Engineer: The target is a ubiquitin-like protease family profile domain-containing protein from Eurotiomycetidae: MASHSMSREDIAKQYENYSIYVMLSSRGANPGFHWGIFIPTKTPDGHLWHATNREGGWKLDQRPSKNVPYSLSLVLAHKIGSVNNANWQTCIDTLNGIPAGPHPSPNTGETFSCRTWVKDAIIALEKNGIITLSKSIARIEETLLDAAAGYKDDVEVGGKIAKVKNSQI

The starting nanobody is: QWQLVESGGGLVQAGGSLRLSCTASGFTLSNYIPGWYRQTAGNEREWVAFIKRKGYTIYADSVKGRFTISRDNAKNTVYLQMNSLKPEDTAVYYCATEDPDMFGDFSWGQGTPVTVSS

In silico complex, binder last:
Amino acid sequence: MASHSMSREDIAKQYENYSIYVMLSSRGANPGFHWGIFIPTKTPDGHLWHATNREGGWKLDQRPSKNVPYSLSLVLAHKIGSVNNANWQTCIDTLNGIPAGPHPSPNTGETFSCRTWVKDAIIALEKNGIITLSKSIARIEETLLDAAAGYKDDVEVGGKIAKVKNSQI
Amino acid sequence: QWQLVESGGGLVQAGGSLRLSCTASGFTLSNYIPGWYRQTAGNEREWVAFIKRKGYTIYADSVKGRFTISRDNAKNTVYLQMNSLKPEDTAVYYCATEDPDMFGDFSWGQGTPVTVSS
């Protein structure tokens, strides 16, 4: 098969600077998705937050990134809101303040995971006035998982890139 | 420790063939999307080929039809078969894989040099 059907420039253009995206990556045969939050600042550049257990315990990995939109495992990037100059620092402080386990989510009671970290982050972003939610966190999760599941094979089996959804969740 | 180790590089005449190997240790390669990059002096690394988890292969236009990527999950190894080599294929070849739990960060091998003489 040839290179990707869409250039790296075209991939980067799908993202809106200073929009907040929930990112779901395929884990292959492993169940579920890997979850994270990405805020582009000058696409494809931006800042990534996710909880990771790669190094023998849960921790928050938050860092600038230049390549998140180009991830070959990425299935879905779904906008959940946006930030501006007035609330940028509050957004950063909110996300950096979300505990990365090992205790259960204080909002849902679920065993800690990258997924519950993102759900807790979404709730905190609304509590601090960064985003507005029109549905429960359970319905938001359902919407994200349904969209990602419907596209997973296009990415895993086919030559497709991640779906970027810029409509508000 | 997560490691990727390349082998199989060397000197070859134009029109010849080489097979590069990359063996992973410390993780199970079948859960990842390994590939090959190459780099010439003074240039950024360029992608060459990837193999997705279900076997879908992707090639750069410059190597399509001449190079074949494959893997052997039992040996935790990915291969690049390079046929009909040209002097323009001279580069350091790197094995790399995306970690799906790290959103596009790559783990890299040390590189294996390939020189194609006319």

Analyst: Every structure and outcome here reflects a prediction model's view of the interface, not a laboratory measurement.

Engineer: The first step makes K54R in the binder's CDR2 and D101L in CDR3. What happens?

Analyst: Predicted affinity is about the same, so the starting design remains the reference. The new arginine forms a salt bridge with target D153. Leucine gives up the bridge to target R27 but keeps a backbone hydrogen bond to target H34. Gain and loss may cancel.

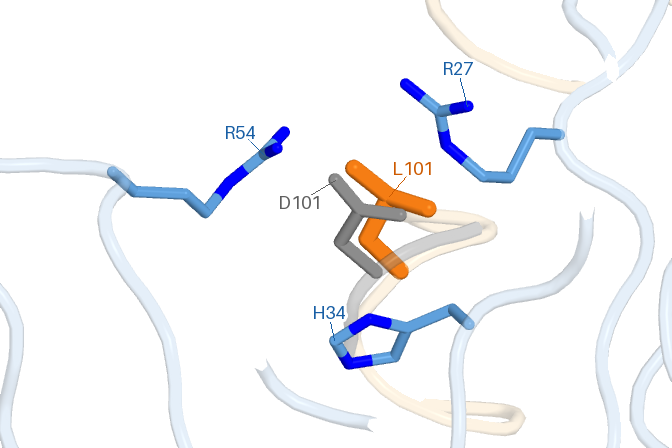
D101L beside target R27, H34 and R54, with the old side chain gray, the new one orange and target residues blue. The close-ups each come from a single predicted structure, whose polar contacts are dashed; the discussion ignores those that don't recur across predictions.

Engineer: What about R53S and Y56G, both in CDR2?

Analyst: Predicted affinity is higher, and this becomes the reference. Serine replaces arginine's salt bridge to target E156 with hydrogen bonds. Glycine loses tyrosine's packing against target G158 and G159 but bonds to E156 backbone to backbone. Smaller residues may let the loop settle closer.

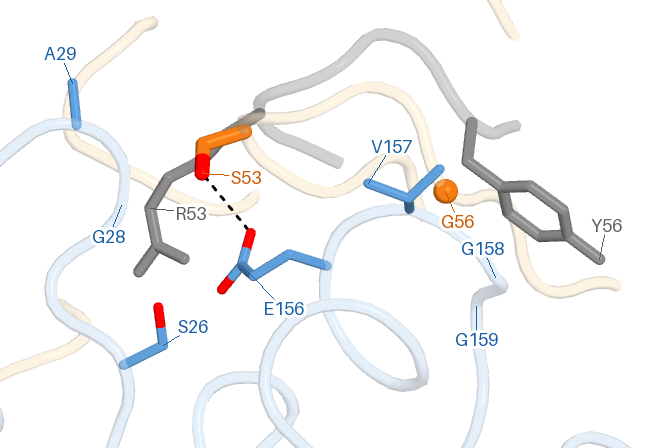
R53S and Y56G near target G28, E156, G158 and G159.

Engineer: And F50V with I58L, at either end of CDR2?

Analyst: That design is far less likely to bind, by the model. Valine still touches target L72, while leucine keeps target G159 but loses H4. Binder S53 also loses its hydrogen bonds to target E156, so the original pair may help position the loop.

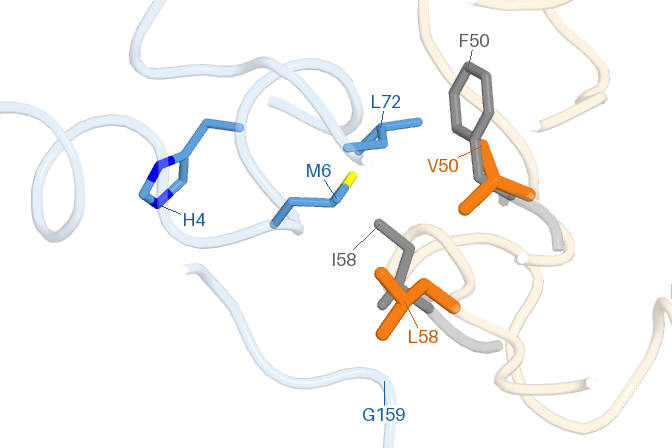
F50V and I58L with target H4, L72 and G159.

Engineer: How does S53Q fare with G104S in CDR3?

Analyst: Predicted affinity is lower. Glutamine stays against target G28 but lacks serine's hydrogen bonds to target E156. Binder S104 rests against target N67 and S71, which glycine only grazes, apparently without compensating.

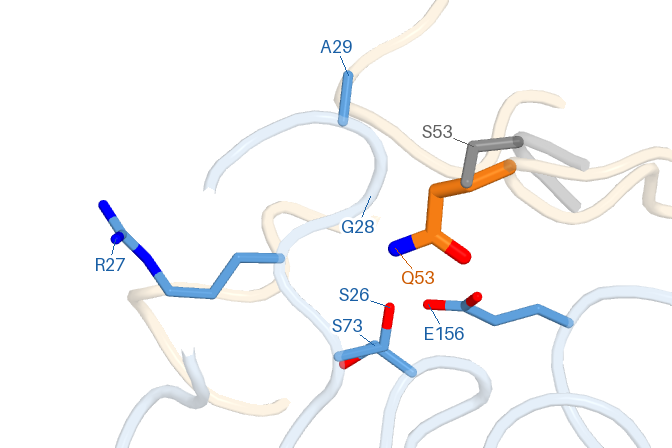
S53Q near target G28, A29 and E156.

Engineer: What do G56S and I58A do?

Analyst: They leave the design less likely to bind, by the model. Serine bonds to the backbone of target V157, but glycine's backbone bond to target E156 disappears. Alanine loses isoleucine's contacts with target H4 and G159. Either loss could matter.

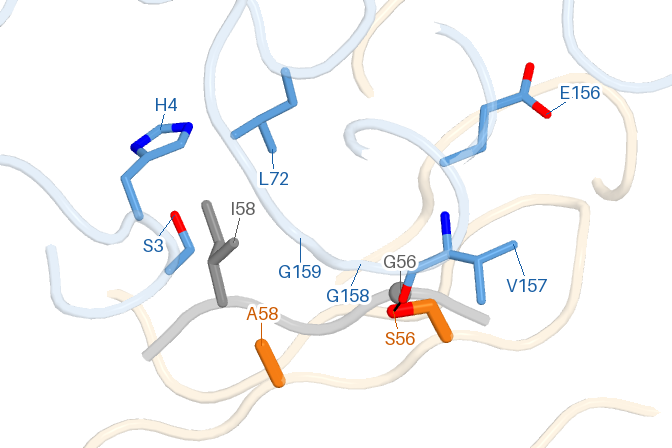
G56S and I58A beside target H4, E156, V157 and G159.

Engineer: Suppose the step is K54A with F103V in CDR3?

Analyst: Predicted affinity is much lower. Phenylalanine fills a largely hydrophobic pocket that includes target M23, W35, L48 and L74, whereas valine contacts target V68 and R63 instead. Alanine loses lysine's salt bridge to target D153 and its nearby packing. Both loops lose contacts, so neither substitution alone can be blamed.

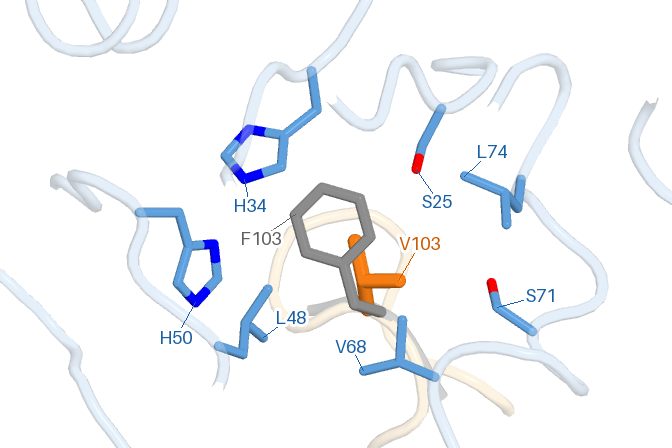
F103V among target H34, L48, H50, V68 and L74.

Engineer: And D101L with F103P?

Analyst: Predicted affinity is essentially unchanged. Leucine trades salt bridges to target R27 and R54 for packing against R27. Proline keeps only target H34 from the pocket. The contacts don't explain why losing so much packing is tolerated.

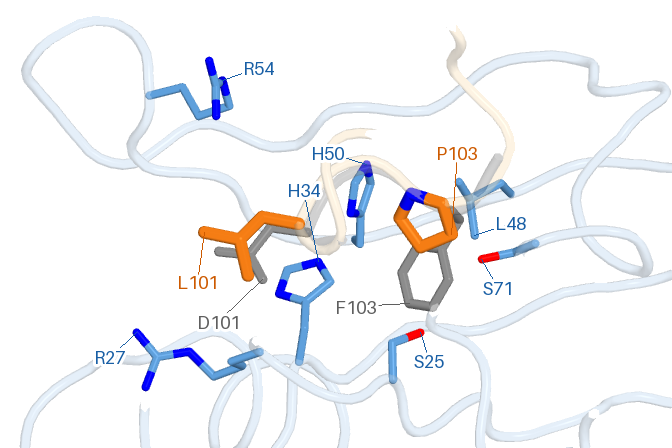
D101L and F103P near target R27, H34, L48 and H50.

Engineer: What comes of S53R and K54N?

Analyst: By the model, this pair is less likely to bind. Arginine regains its salt bridge to target E156 in place of serine's hydrogen bonds, while neutral asparagine cannot keep the bridge to target D153. Binder D101 also loses its bridge to target R27.

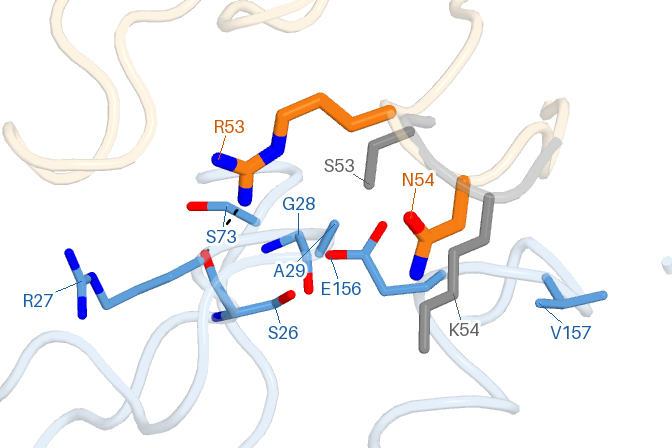
S53R and K54N with target S26, R27 and E156.

Engineer: How about D99P and D101K in CDR3?

Analyst: Predicted affinity is lower. Both aspartates pair with target R54, and D101 also with target R27. Proline makes no lasting contact, and lysine brings a positive charge close to R27, which probably suits this basic patch poorly.

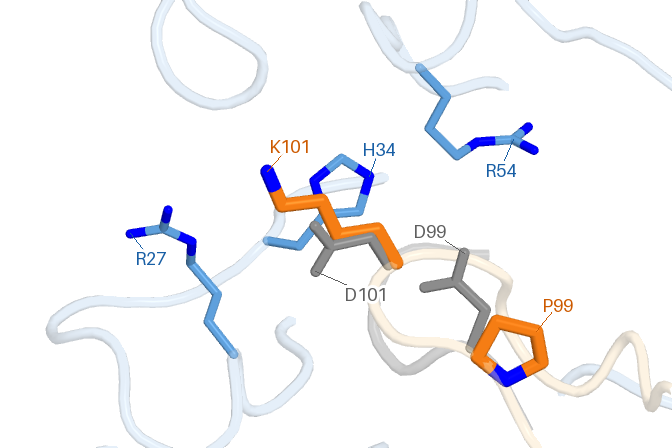
D99P and D101K beside target R27, H34 and R54.

Engineer: What if S53Y comes with G56R?

Analyst: The design is much less likely to bind, by the model. Tyrosine adds hydrogen bonds to target S26 and S73, but arginine, lying against target V157, lacks glycine's backbone bond to E156. Binder K52 also loses hold of target L72. The added bulk plausibly displaces CDR2.

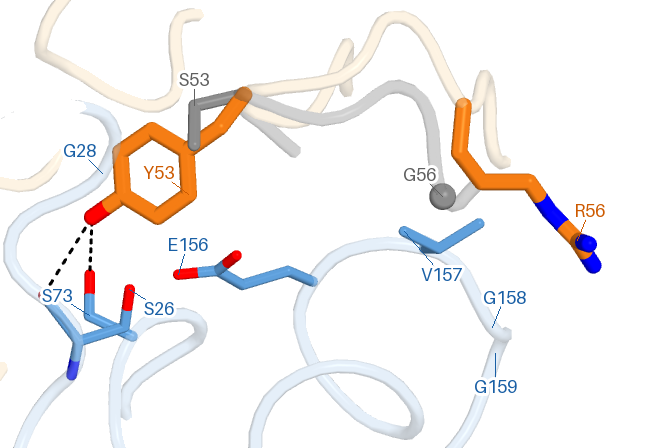
S53Y and G56R near target S26, S73, E156 and V157.

Engineer: And K52R with T57I, also in CDR2?

Analyst: Predicted affinity is higher, so both join R53S and Y56G in the reference. Like lysine, arginine donates hydrogen bonds to the backbones of target L72, V155 and K160, perhaps with better geometry from its broader tip. Position 57 only brushes target G159 either way, and binder framework W47 gains contact with target R8. These small changes leave the cause uncertain.

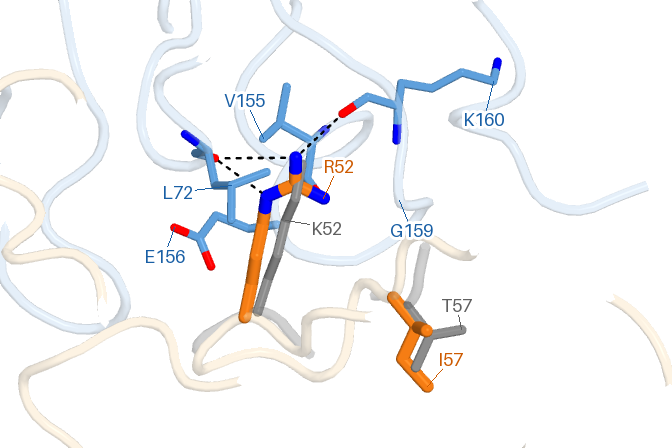
K52R and T57I with target L72, V155, G159 and K160.

Engineer: From there, what about K54R with E98Q in CDR3?

Analyst: That step has lower predicted affinity. Arginine reproduces lysine's contacts, including the bridge to target D153. Glutamine keeps target L72 but loses glutamate's hydrogen bond and packing with target S71, which suggests the cost lies there.

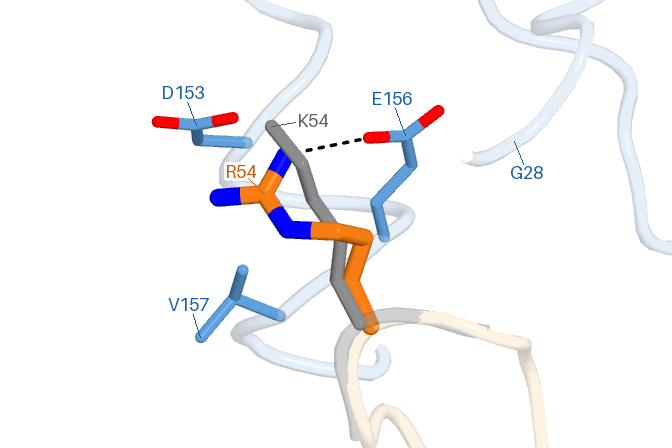
K54R beside target D153, E156 and V157.

Engineer: And K54R with M102R in CDR3?

Analyst: Predicted affinity is again lower. Binder R54 keeps the bridge to target D153. Binder R102 gains one to target E55 but loses methionine's packing against target H50. The new charge pair may not repay that lost nonpolar contact.

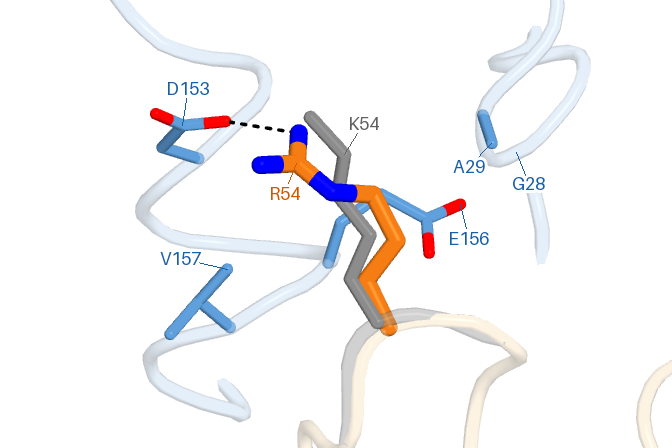
K54R near target A29, D153, E156 and V157.

Engineer: What follows from S53H and E98N?

Analyst: The result is less likely to bind, by the model. Histidine touches target G28 and A29, bonding to target E156 through its backbone instead of its side chain. Asparagine, shorter than glutamate and uncharged, loses the hydrogen bonds to target S71 and L72, a plausible cost.

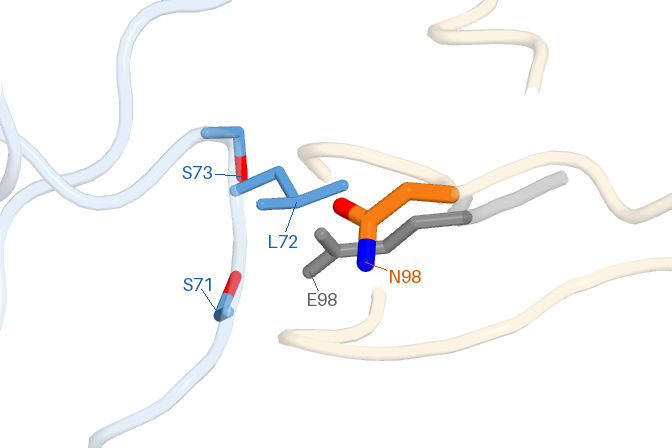
E98N with target S71, L72 and S73.

Engineer: How does S53P do with D101L?

Analyst: Predicted affinity is higher, and both substitutions enter the reference. Proline exchanges serine's hydrogen bond to target E156 for packing against target G28 and A29, and may stiffen CDR2. Leucine lies against target R27, H34 and R54 without aspartate's salt bridges. Earlier pairs containing D101L are neutral, which hints at proline's contribution without isolating it.

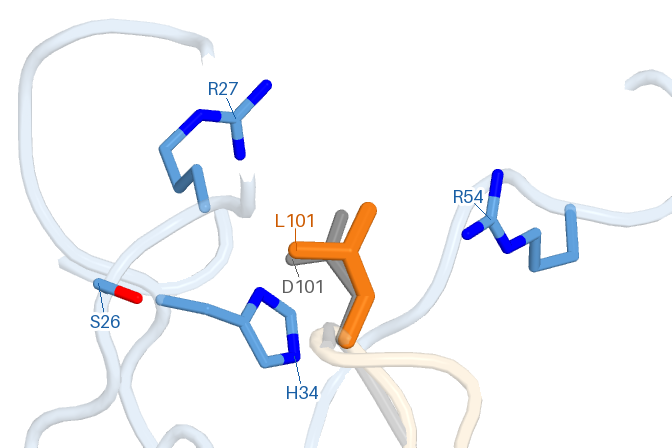
D101L among target S26, R27, H34 and R54.

Engineer: And P100S with L101Y in CDR3?

Analyst: Predicted affinity is far lower. Serine bonds to target R63 but loses proline's contact with target G28 and backbone bond to S73. Tyrosine loses target R27, and binder F103 slips from target W35 and G36. Extra flexibility beside a larger ring may rearrange the loop.

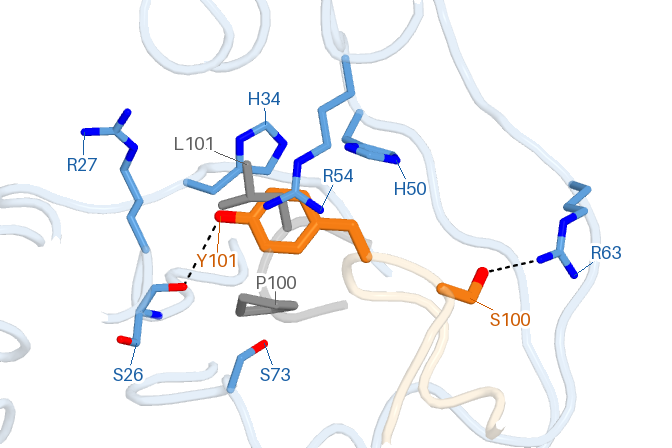
P100S and L101Y near target R27, H34, R63 and S73.

Engineer: Which design is best overall?

Analyst: The one carrying K52R, R53P, Y56G, T57I and D101L, with predicted affinity far higher than at the start: QWQLVESGGGLVQAGGSLRLSCTASGFTLSNYIPGWYRQTAGNEREWVAFIRPKGGIIYADSVKGRFTISRDNAKNTVYLQMNSLKPEDTAVYYCATEDPLMFGDFSWGQGTPVTVSS

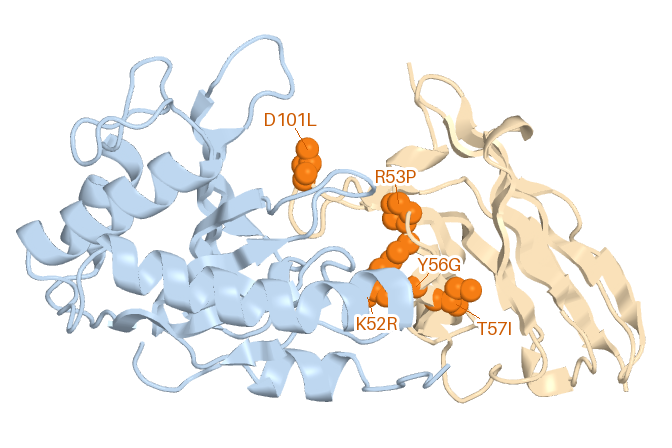
The final complex, with the target pale blue, the binder pale orange and side chains that differ from the start as orange spheres.

Engineer: What does this target want from a binder?

Analyst: Substitutions come in pairs here, so individual preferences are inferred. In CDR2, the predictions favor F50 against target L72, arginine at 52 reaching the target's backbone, compact proline or serine at 53, and glycine at 56 beside target E156, with K54 and I58 retained.

In CDR3, they favor E98 bonding to target S71, D99 pairing with target R54, proline at 100, leucine or aspartate at 101, and methionine at 102 against target H50. Binder F103 fills the hydrophobic pocket, although proline is tolerated alongside L101.

They disfavor bulky residues at binder positions 53 and 56, amides at 98, and positive charge at 101 or 102, even when such substitutions bring new hydrogen bonds or salt bridges.